# Tuning a nanobody against an Acinetobacter DUF2237 protein

The starting design is a nanobody that sits against a loop and the neighboring helices of a DUF2237 domain-containing protein from Acinetobacter. The structures are models, and every gain, loss or lack of change described here is estimated by computation, not measured.

Target, possibly one domain of the full protein: MSIHPDPNINRLNVLGEPLSSCCFDPITGYFRNGFCHTATTDLGQHTVCAQMTSEFLNYSQKVGNDLITPFPEAGFPGLKPGDFWCICVTRWVDAYQDGYAPPIKIQACHQAALSYVPLDVLMDYAV

Starting nanobody: EVQLVESGGGLVQAGGSLRLSCVASGIPLDKYAIAWYRQPPGNERDWVATIARDKTFYADSVKGRFTVSRDNAKNTLYLQMNSLEPEDTATYYCWDVANSIWGQGTLVTVSS

Predicted starting complex, target first:
């Protein structure tokens, strides 16, 4: 008989808590289940729950990551300021380095994001 | 090598208090999220609280009764547990989220 199960790290956030939902309207996530869950098939590592700002959306479009235009074939609704969305961690890091990183819902950021960005950096943007 | 060592567990009567310690070596605690988990007898480990930098987060079941704090000079995390109830009986672990390192645990028994 098992003494105790370990926590499932694939379901934990960057704080070691159970991962919180990011957003259901628009419904986000690599799996479009409202959570910034990830898997080995998620090559983009959509692990950061970011709150869209005008600055970040415009920056992203300029650098070739158009988050404004809807793409219904991929279930992508196009984003507006205020929307929460699970974005690629490397895109968030690029924005951070360029001075355009948006705020994040820290409890909805998957712990795998920590392989790309230190917790200290993420905490500065927590809302 | 990262190590976490919990201490301070013991037997206490309901309504009482205990303070647990988690001494870390190999990492600076102020740069990492460190979580307290507990495992009641015969049950899964449950999240209790997390400290990350100057912010603390608590499970609903312990809010208002438990407080996490950190002493950076001693590289030690504390869990102050007040108003203890028999349901708080568990082995308490600290856990380094980024490195996936667990301590050995410290047993807390709350008697009626």
């Amino acid at each position: 008989m098992s003494i105790h199960p370990d926590p499932n790290i694939n379901r934990l956030n960057v704080l070691g808590e159970p991962l919180s939902s990011c957003c259901f309207d628009p419904i986000t996530g690599y799996f479009r289940n409202g959570f910034c869950h990830t898997a080995t098939t998620d090559l983009g590592q959509h692990t950061v729950c970011a709150q869209m700002t005008s600055e970040f959306l415009n920056y992203s479009q300029k650098v070739g990551n158009d988050l404004i235009t809807p793409f219904p074939e991929a279930g992508f609704p196009g984003l507006k300021p205020g929307d929460f969305w699970c974005i690629c961690v490397t895109r968030w890091v690029d924005a951070y380095q360029d001075g355009y990183a948006p705020p994040i819902k820290i409890q909805a950021c998957h712990q795998a994001a920590l392989s790309y960005v230190p917790l200290d950096v993420l905490m500065d943007y927590a809302v | 090598e990262v190590q976490l060592v919990e201490s301070g567990g013991g037997l206490v009567q309901a309504g009482g208090s205990l303070r647990l310690s988690c001494v870390a070596s190999g990492i600076p605690l102020d740069k990492y999220a460190i979580a307290w988990y507990r495992q009641p007898p015969g049950n899964e480990r449950d999240w209790v609280a997390t400290i990350a930098r100057d912010k603390t987060f608590y499970a609903d079941s312990v809010k208002g009764r438990f407080t996490v704090s950190r002493d950076n000079a001693k590289n030690t995390l504390y869990l102050q547990m007040n108003s203890l109830e028999p349901e708080d009986t568990a082995t308490y672990y600290c856990w380094d989220v980024a490195n996936s390192i667990w301590g050995q645990g410290t047993l807390v028994t709350v008697s009626s």

Numbering is sequential along each chain, not by an antibody scheme. The target's L12–P18 loop meets the nanobody's framework Y37 and W47, CDR2 T50 and F57, and CDR3 W95 and V97. In CDR2, A52 and K55 rest on the target's helical M123, while R53 forms salt bridges with target D120 and D124. Other framework residues reach the target's N-terminal stretch. Each round mutates the running best and is compared with it.

## Around the target's L15 loop

Round 1 tries T50G/W95Y, and predicted affinity is lower. T50 had packed on target L15 and hydrogen-bonded to its backbone, while W95 covered target I9, L12 and G16. The variant has no reliable pose. Removing one side chain and shrinking the other probably leaves the loop less well held, though the two effects cannot be separated.

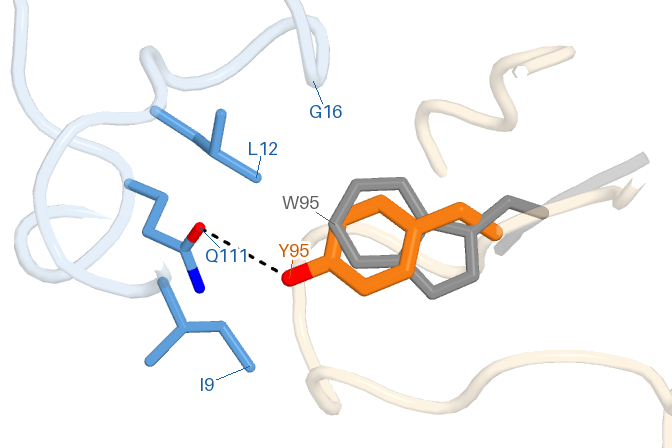
W95Y near target I9, L12, G16 and Q111, with the old side chain gray, the new one orange and target residues blue. These views use one predicted model apiece and draw its polar contacts as dashes; the text counts only contacts that most of the models share.

In round 2, F57L is predicted to weaken binding. The phenylalanine had rested against target L15 and Q107, and the leucine variant cannot be placed with confidence. Keeping the position hydrophobic apparently does not make up for losing the ring.

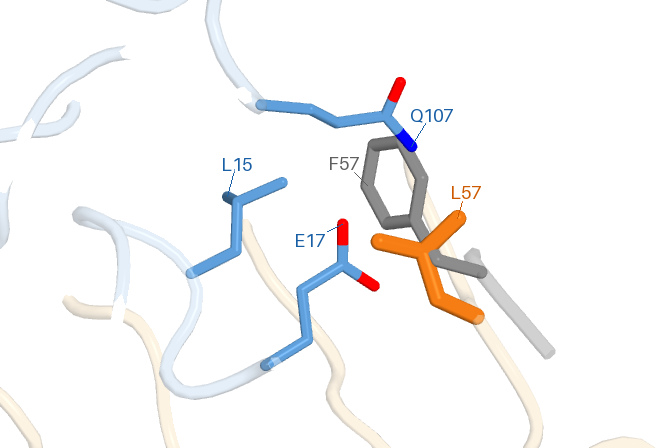
F57L beside target L15, E17 and Q107.

With A33S/F57I in round 3, predicted binding is reduced. A33, in CDR1, had only grazed target V14, L15 and L119. Serine brings a hydroxyl to that greasy patch, while isoleucine replaces the ring on L15 and Q107. Either could be responsible, and the pose is too uncertain to tell.

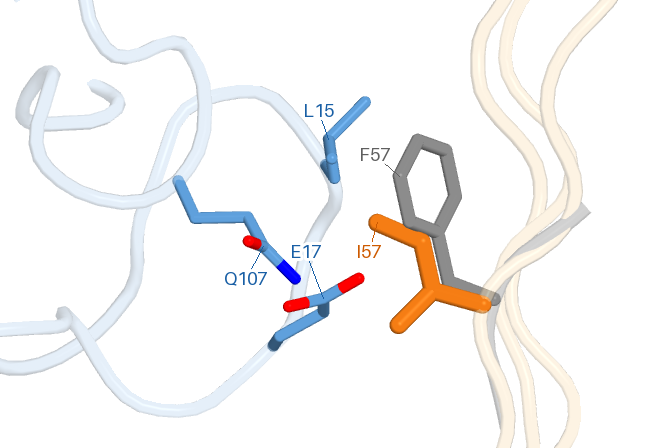
F57I overlaid on the earlier pose, with target L15, E17 and Q107.

Round 4, A52V/V97I, is expected to hurt. Both mutations enlarge side chains already touching the target, A52 at M123 and V97 at L15 and G16. No dependable pose emerges. Crowding is possible, but the pair does not show where.

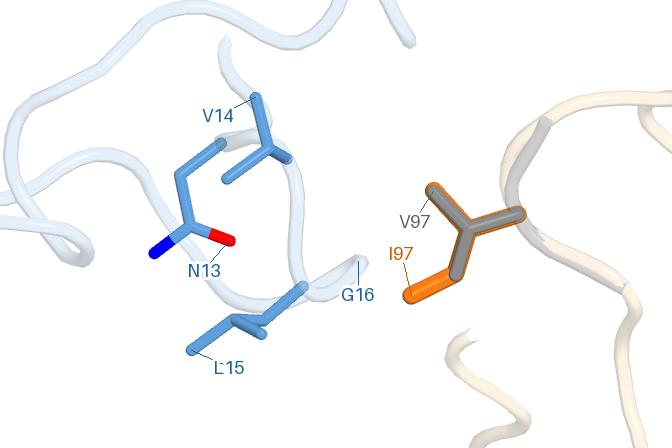
V97I overlaid on the earlier pose, with target N13, V14, L15 and G16.

Round 5 brings K55R/F57T, and predicted affinity is much higher. R55 leaves target M123 to pack on L15 and form a salt bridge with E17. T57 gives up the ring's packing and hydrogen-bonds to the same glutamate. T50 now packs on target E17 too, while R53 loses its packing on D120 but keeps its polar contacts. A positive charge and a hydroxyl both suit a carboxylate, which plausibly explains the gain, although neither mutation is tested alone. Both enter the running best.

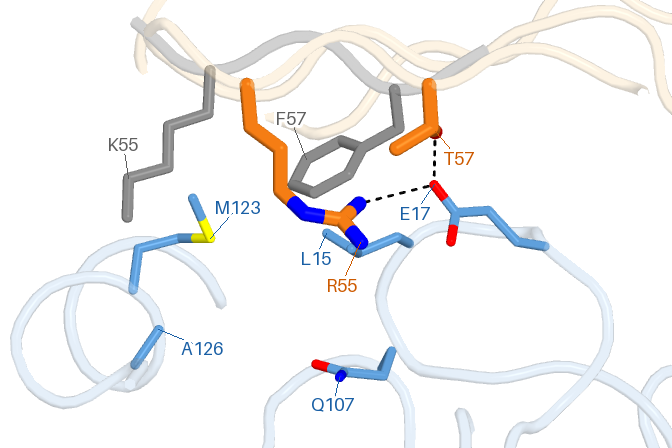
K55R/F57T with target L15, E17, Q107, M123 and A126.

## CDR2 and the acidic helix

For R53I/V97M in round 6, predicted binding is sharply reduced. R53 had bridged target D120 and D124, hydrogen-bonded to the D120 backbone and packed on M123. Isoleucine cannot make those polar contacts, and methionine puts a longer, flexible chain where V97 met target L15 and G16. The model finds no convincing arrangement.

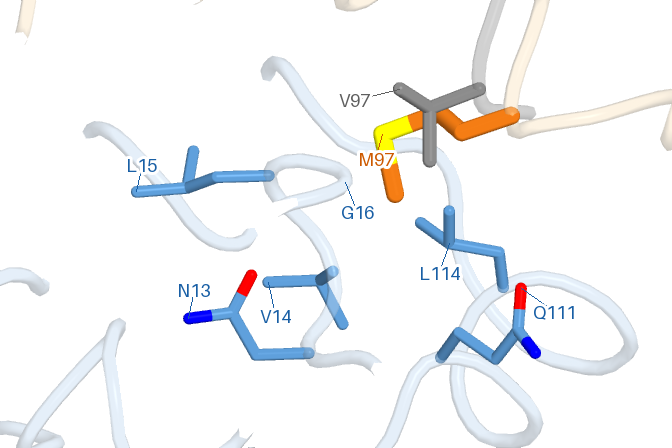
V97M among target N13, V14, L15, G16, Q111 and L114.

Round 7's A33D/R53K is predicted to weaken binding greatly. A33 packs on target L15 in the running best, an unfriendly setting for a carboxylate. Lysine keeps the charge at 53 but lacks arginine's broad hydrogen-bonding head. With two changes and no trustworthy pose, this does not establish whether lysine alone would serve.

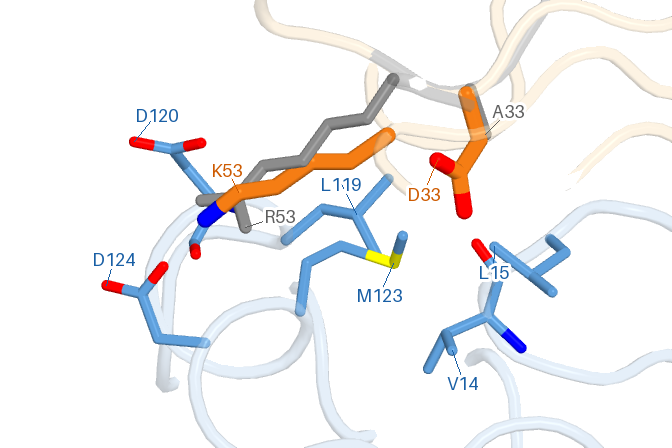
A33D/R53K overlaid on the earlier pose, with target V14, L15, L119, D120, M123 and D124.

T50R/R53M, in round 8, is expected to hurt badly. Compact T50 had fitted against target L15 and E17, where arginine may be too large despite its complementary charge. Methionine might still pack on target M123 but cannot form salt bridges with the aspartates. These are inferences, since the variant's placement is unresolved.

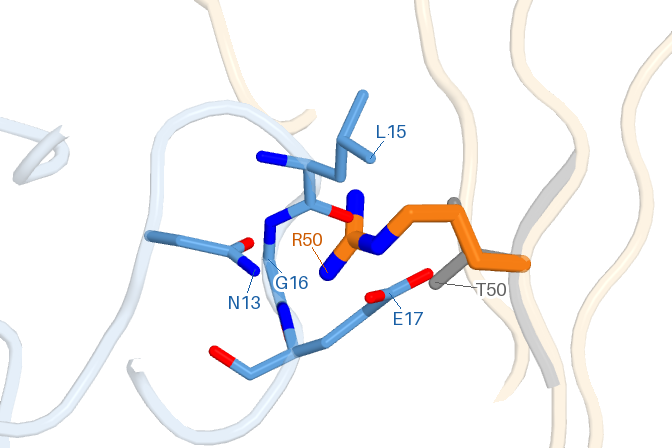
T50R overlaid on the earlier pose, with target N13, L15, G16 and E17.

## CDR3 and its partners across the interface

Round 9 tests V97I/A98S, and predicted binding is improved. Where valine touched target L15 and G16, isoleucine packs on L12, G16 and Q111, spanning loop and helix. S98 merely brushes target L114 and L119, much as alanine brushed L114, and T50 loses its hydrogen bond to the L15 backbone. Better filling by I97 is the likelier explanation, but it is not isolated, and V97I also appeared in round 4 with a different partner and background. Both mutations are carried forward.

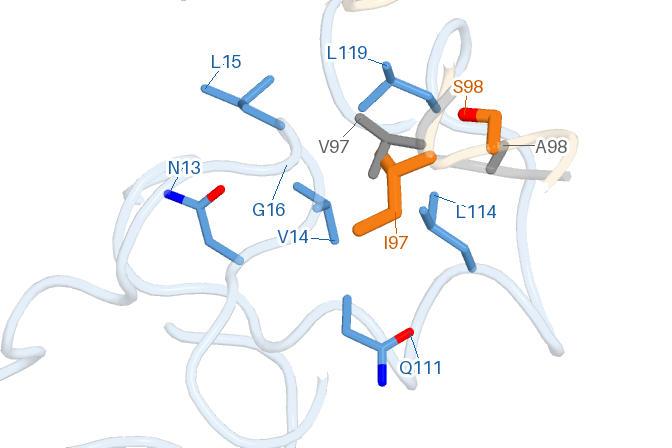
V97I/A98S with target N13, V14, L15, G16, Q111, L114 and L119.

Predicted affinity is much lower for round 10's A52L/I97F. Leucine adds bulk where A52 met target M123, and a rigid ring replaces the isoleucine against target L12, G16 and Q111. The variant has no settled pose, and either site may be overfilled.

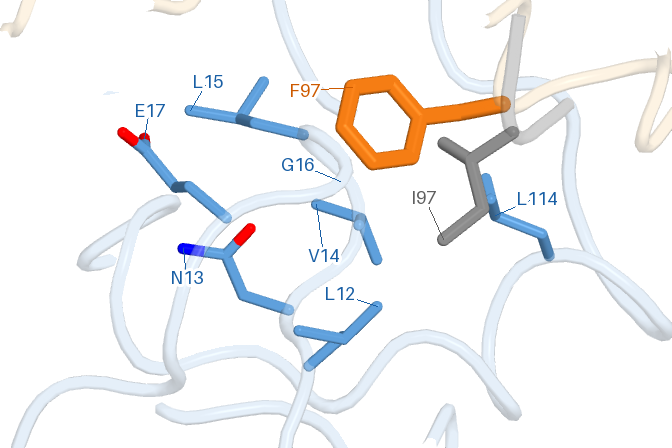
I97F overlaid on the earlier pose, with target L12 through E17 and L114.

In round 11, T57D/S98R is predicted to weaken binding substantially. Aspartate replaces a hydrogen-bond donor to target E17 with a like charge, and arginine brings a large charged group near target L114 and L119. Both look like chemical mismatches, though no reliable pose confirms either.

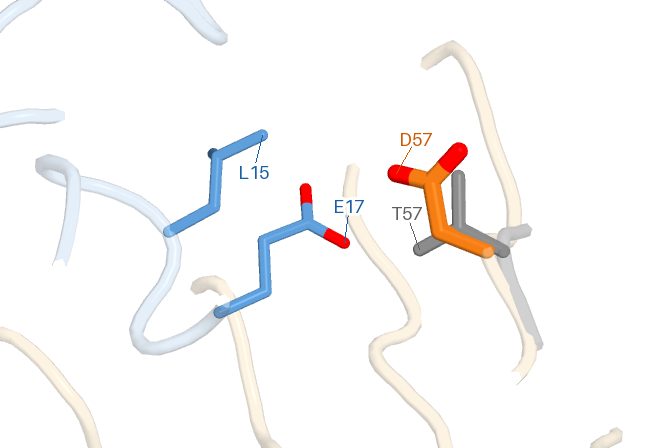
T57D overlaid on the earlier pose, with target L15 and E17.

Round 12 pairs A52Q/I97T, and predicted binding is greatly reduced. Glutamine is larger and more polar than the alanine on target M123, while threonine offers less nonpolar surface toward target L12, G16 and Q111. The placement becomes uncertain, perhaps because both sites prefer hydrocarbon packing.

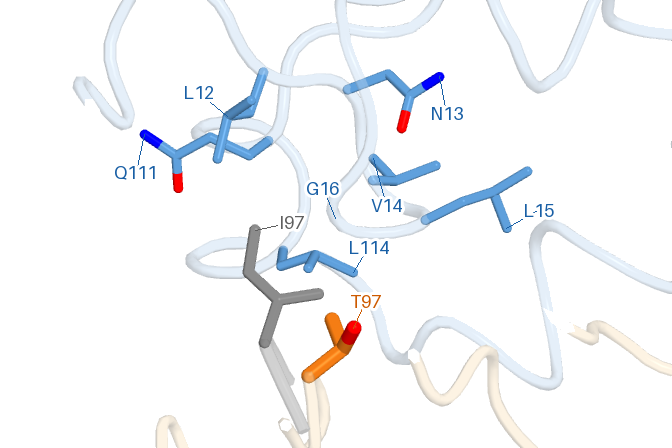
I97T overlaid on the earlier pose, with target L12 through G16, Q111 and L114.

## CDR1 and the surrounding contacts

Round 13, K31W alone, is expected to hurt considerably. K31 had only skimmed target D120, and tryptophan makes no consistent contact. Losing a positive charge near the acidic helix may matter, but so faint a contact does not explain the size of the drop.

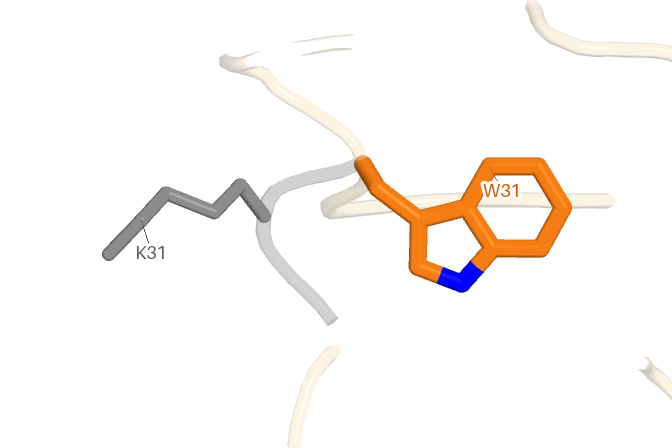
K31W, with the old binder overlaid on the new pose and no target residue close enough to draw.

With T57Y/I97V in round 14, predicted affinity is far lower. Tyrosine keeps a hydroxyl but carries it much farther out than the threonine bonded to target E17. Valine shortens the side chain that reached target L12 and Q111. Both may undo earlier gains, though the pose is too doubtful to say.

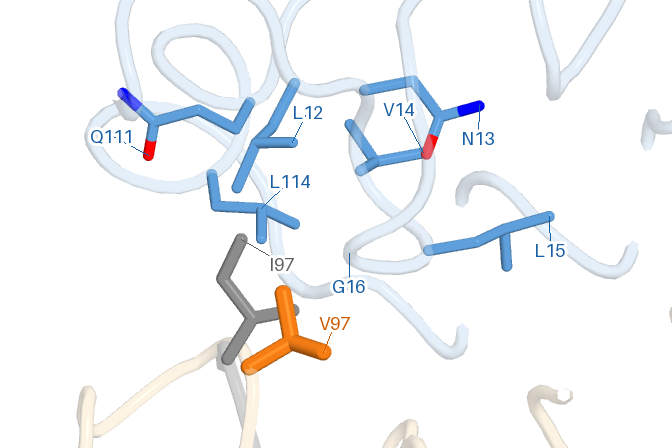
I97V among target L12 through G16, Q111 and L114.

Round 15 makes the single mutation Y32V, which is predicted to strengthen binding. Tyrosine had lightly touched target L119, and valine lightly touches L119 and M123. A compact hydrophobic residue may sit more easily here or help shape CDR1, but the contacts explain little. V32 joins the running best.

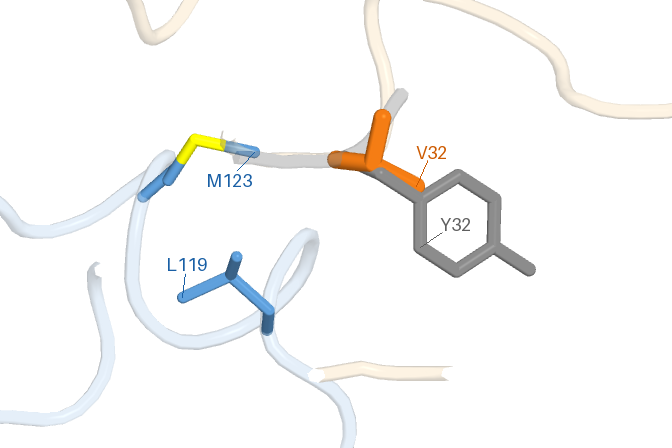
Y32V beside target L119 and M123.

R53E in round 16 leaves predicted binding much reduced. Arginine had supplied a salt bridge to target D124, a hydrogen bond to the D120 backbone and packing on M123. Glutamate points a negative charge at that acidic surface, and no credible pose remains. As the only lone mutation at 53, it is the clearest evidence that this position wants a positive charge.

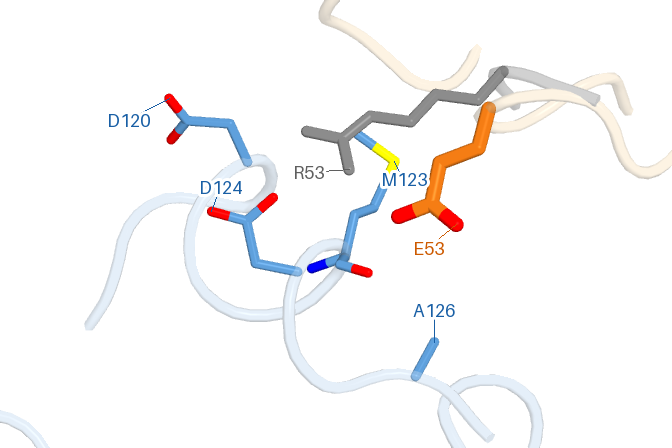
R53E overlaid on the earlier pose, with target D120, M123, D124 and A126.

Round 17 tries V32G/A33V, and predicted affinity is lower. G32 loses valine's light touch on the target helix. V33 keeps alanine's contact with target L15 and adds L119, which I97 also reaches. T50 trades a hydrogen bond to target E17 for one to the L15 backbone, and W95 comes off G16. The added packing apparently does not repay that rearrangement, or the flexibility glycine brings.

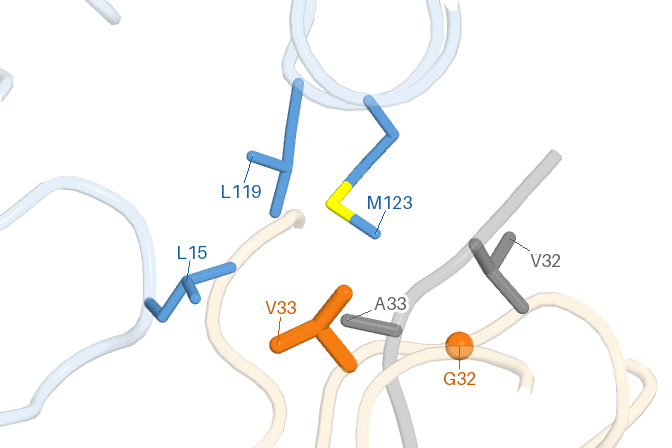
V32G/A33V with target L15, L119 and M123.

In round 18, W95I is predicted to weaken binding markedly. Tryptophan had lain against target L12 and G16, whereas isoleucine holds no steady contact. T50 again switches its hydrogen bond from target E17 to the L15 backbone, and T57 gains packing on E17. The broad indole seems to cover this loop in a way a shorter side chain cannot.

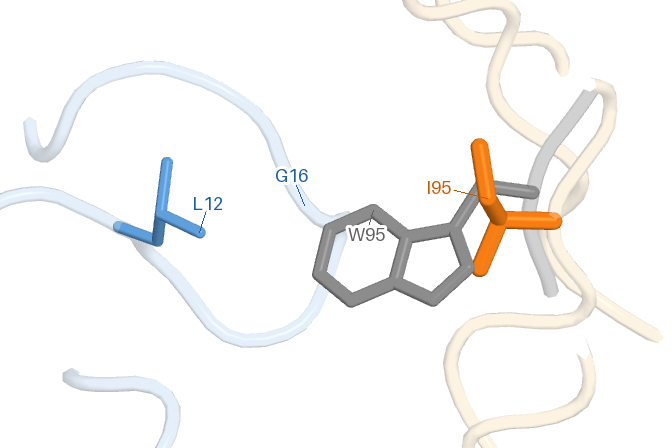
W95I beside target L12 and G16.

## The whole interface

The best design overall carries Y32V/K55R/F57T/V97I/A98S. Its predicted affinity is much higher than the starting design's, and its interface is modelled with confidence.

Final nanobody: EVQLVESGGGLVQAGGSLRLSCVASGIPLDKVAIAWYRQPPGNERDWVATIARDRTTYADSVKGRFTVSRDNAKNTLYLQMNSLEPEDTATYYCWDISNSIWGQGTLVTVSS

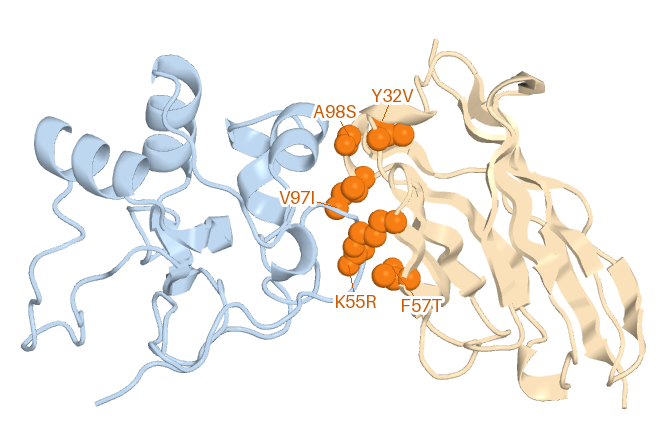
The final complex, with the target pale blue, the binder pale orange and side chains that differ from the start as orange spheres.

The predictions favor close hydrophobic packing on the target's loop. In the final model, binder W95 covers target L12 and G16, A33 meets L15, and I97 spans L15, G16, Q111 and L114. A broad aromatic suits 95 and a medium branched side chain suits 97. Framework Y37 hydrogen-bonds to the target's G16 backbone, and W47 packs on E17 and P18.

Around that core, they favor partners for the target's acids. Small hydroxyl-bearing T50 and T57 hydrogen-bond to target E17, R53 pairs with target D124 and the D120 backbone, and K31 forms a salt bridge with D120. R55 arrives with the largest gain, though its salt bridge to E17 is not evident in the final model. Valine is preferred over tyrosine at 32.

The predictions most clearly disfavor reversing the charge at 53, putting tryptophan at 31 and replacing W95 with isoleucine. On the weaker evidence of paired mutations, they also argue against extra bulk at 50 or 52, acids at 33 or 57, and a ring or polar side chain at 97.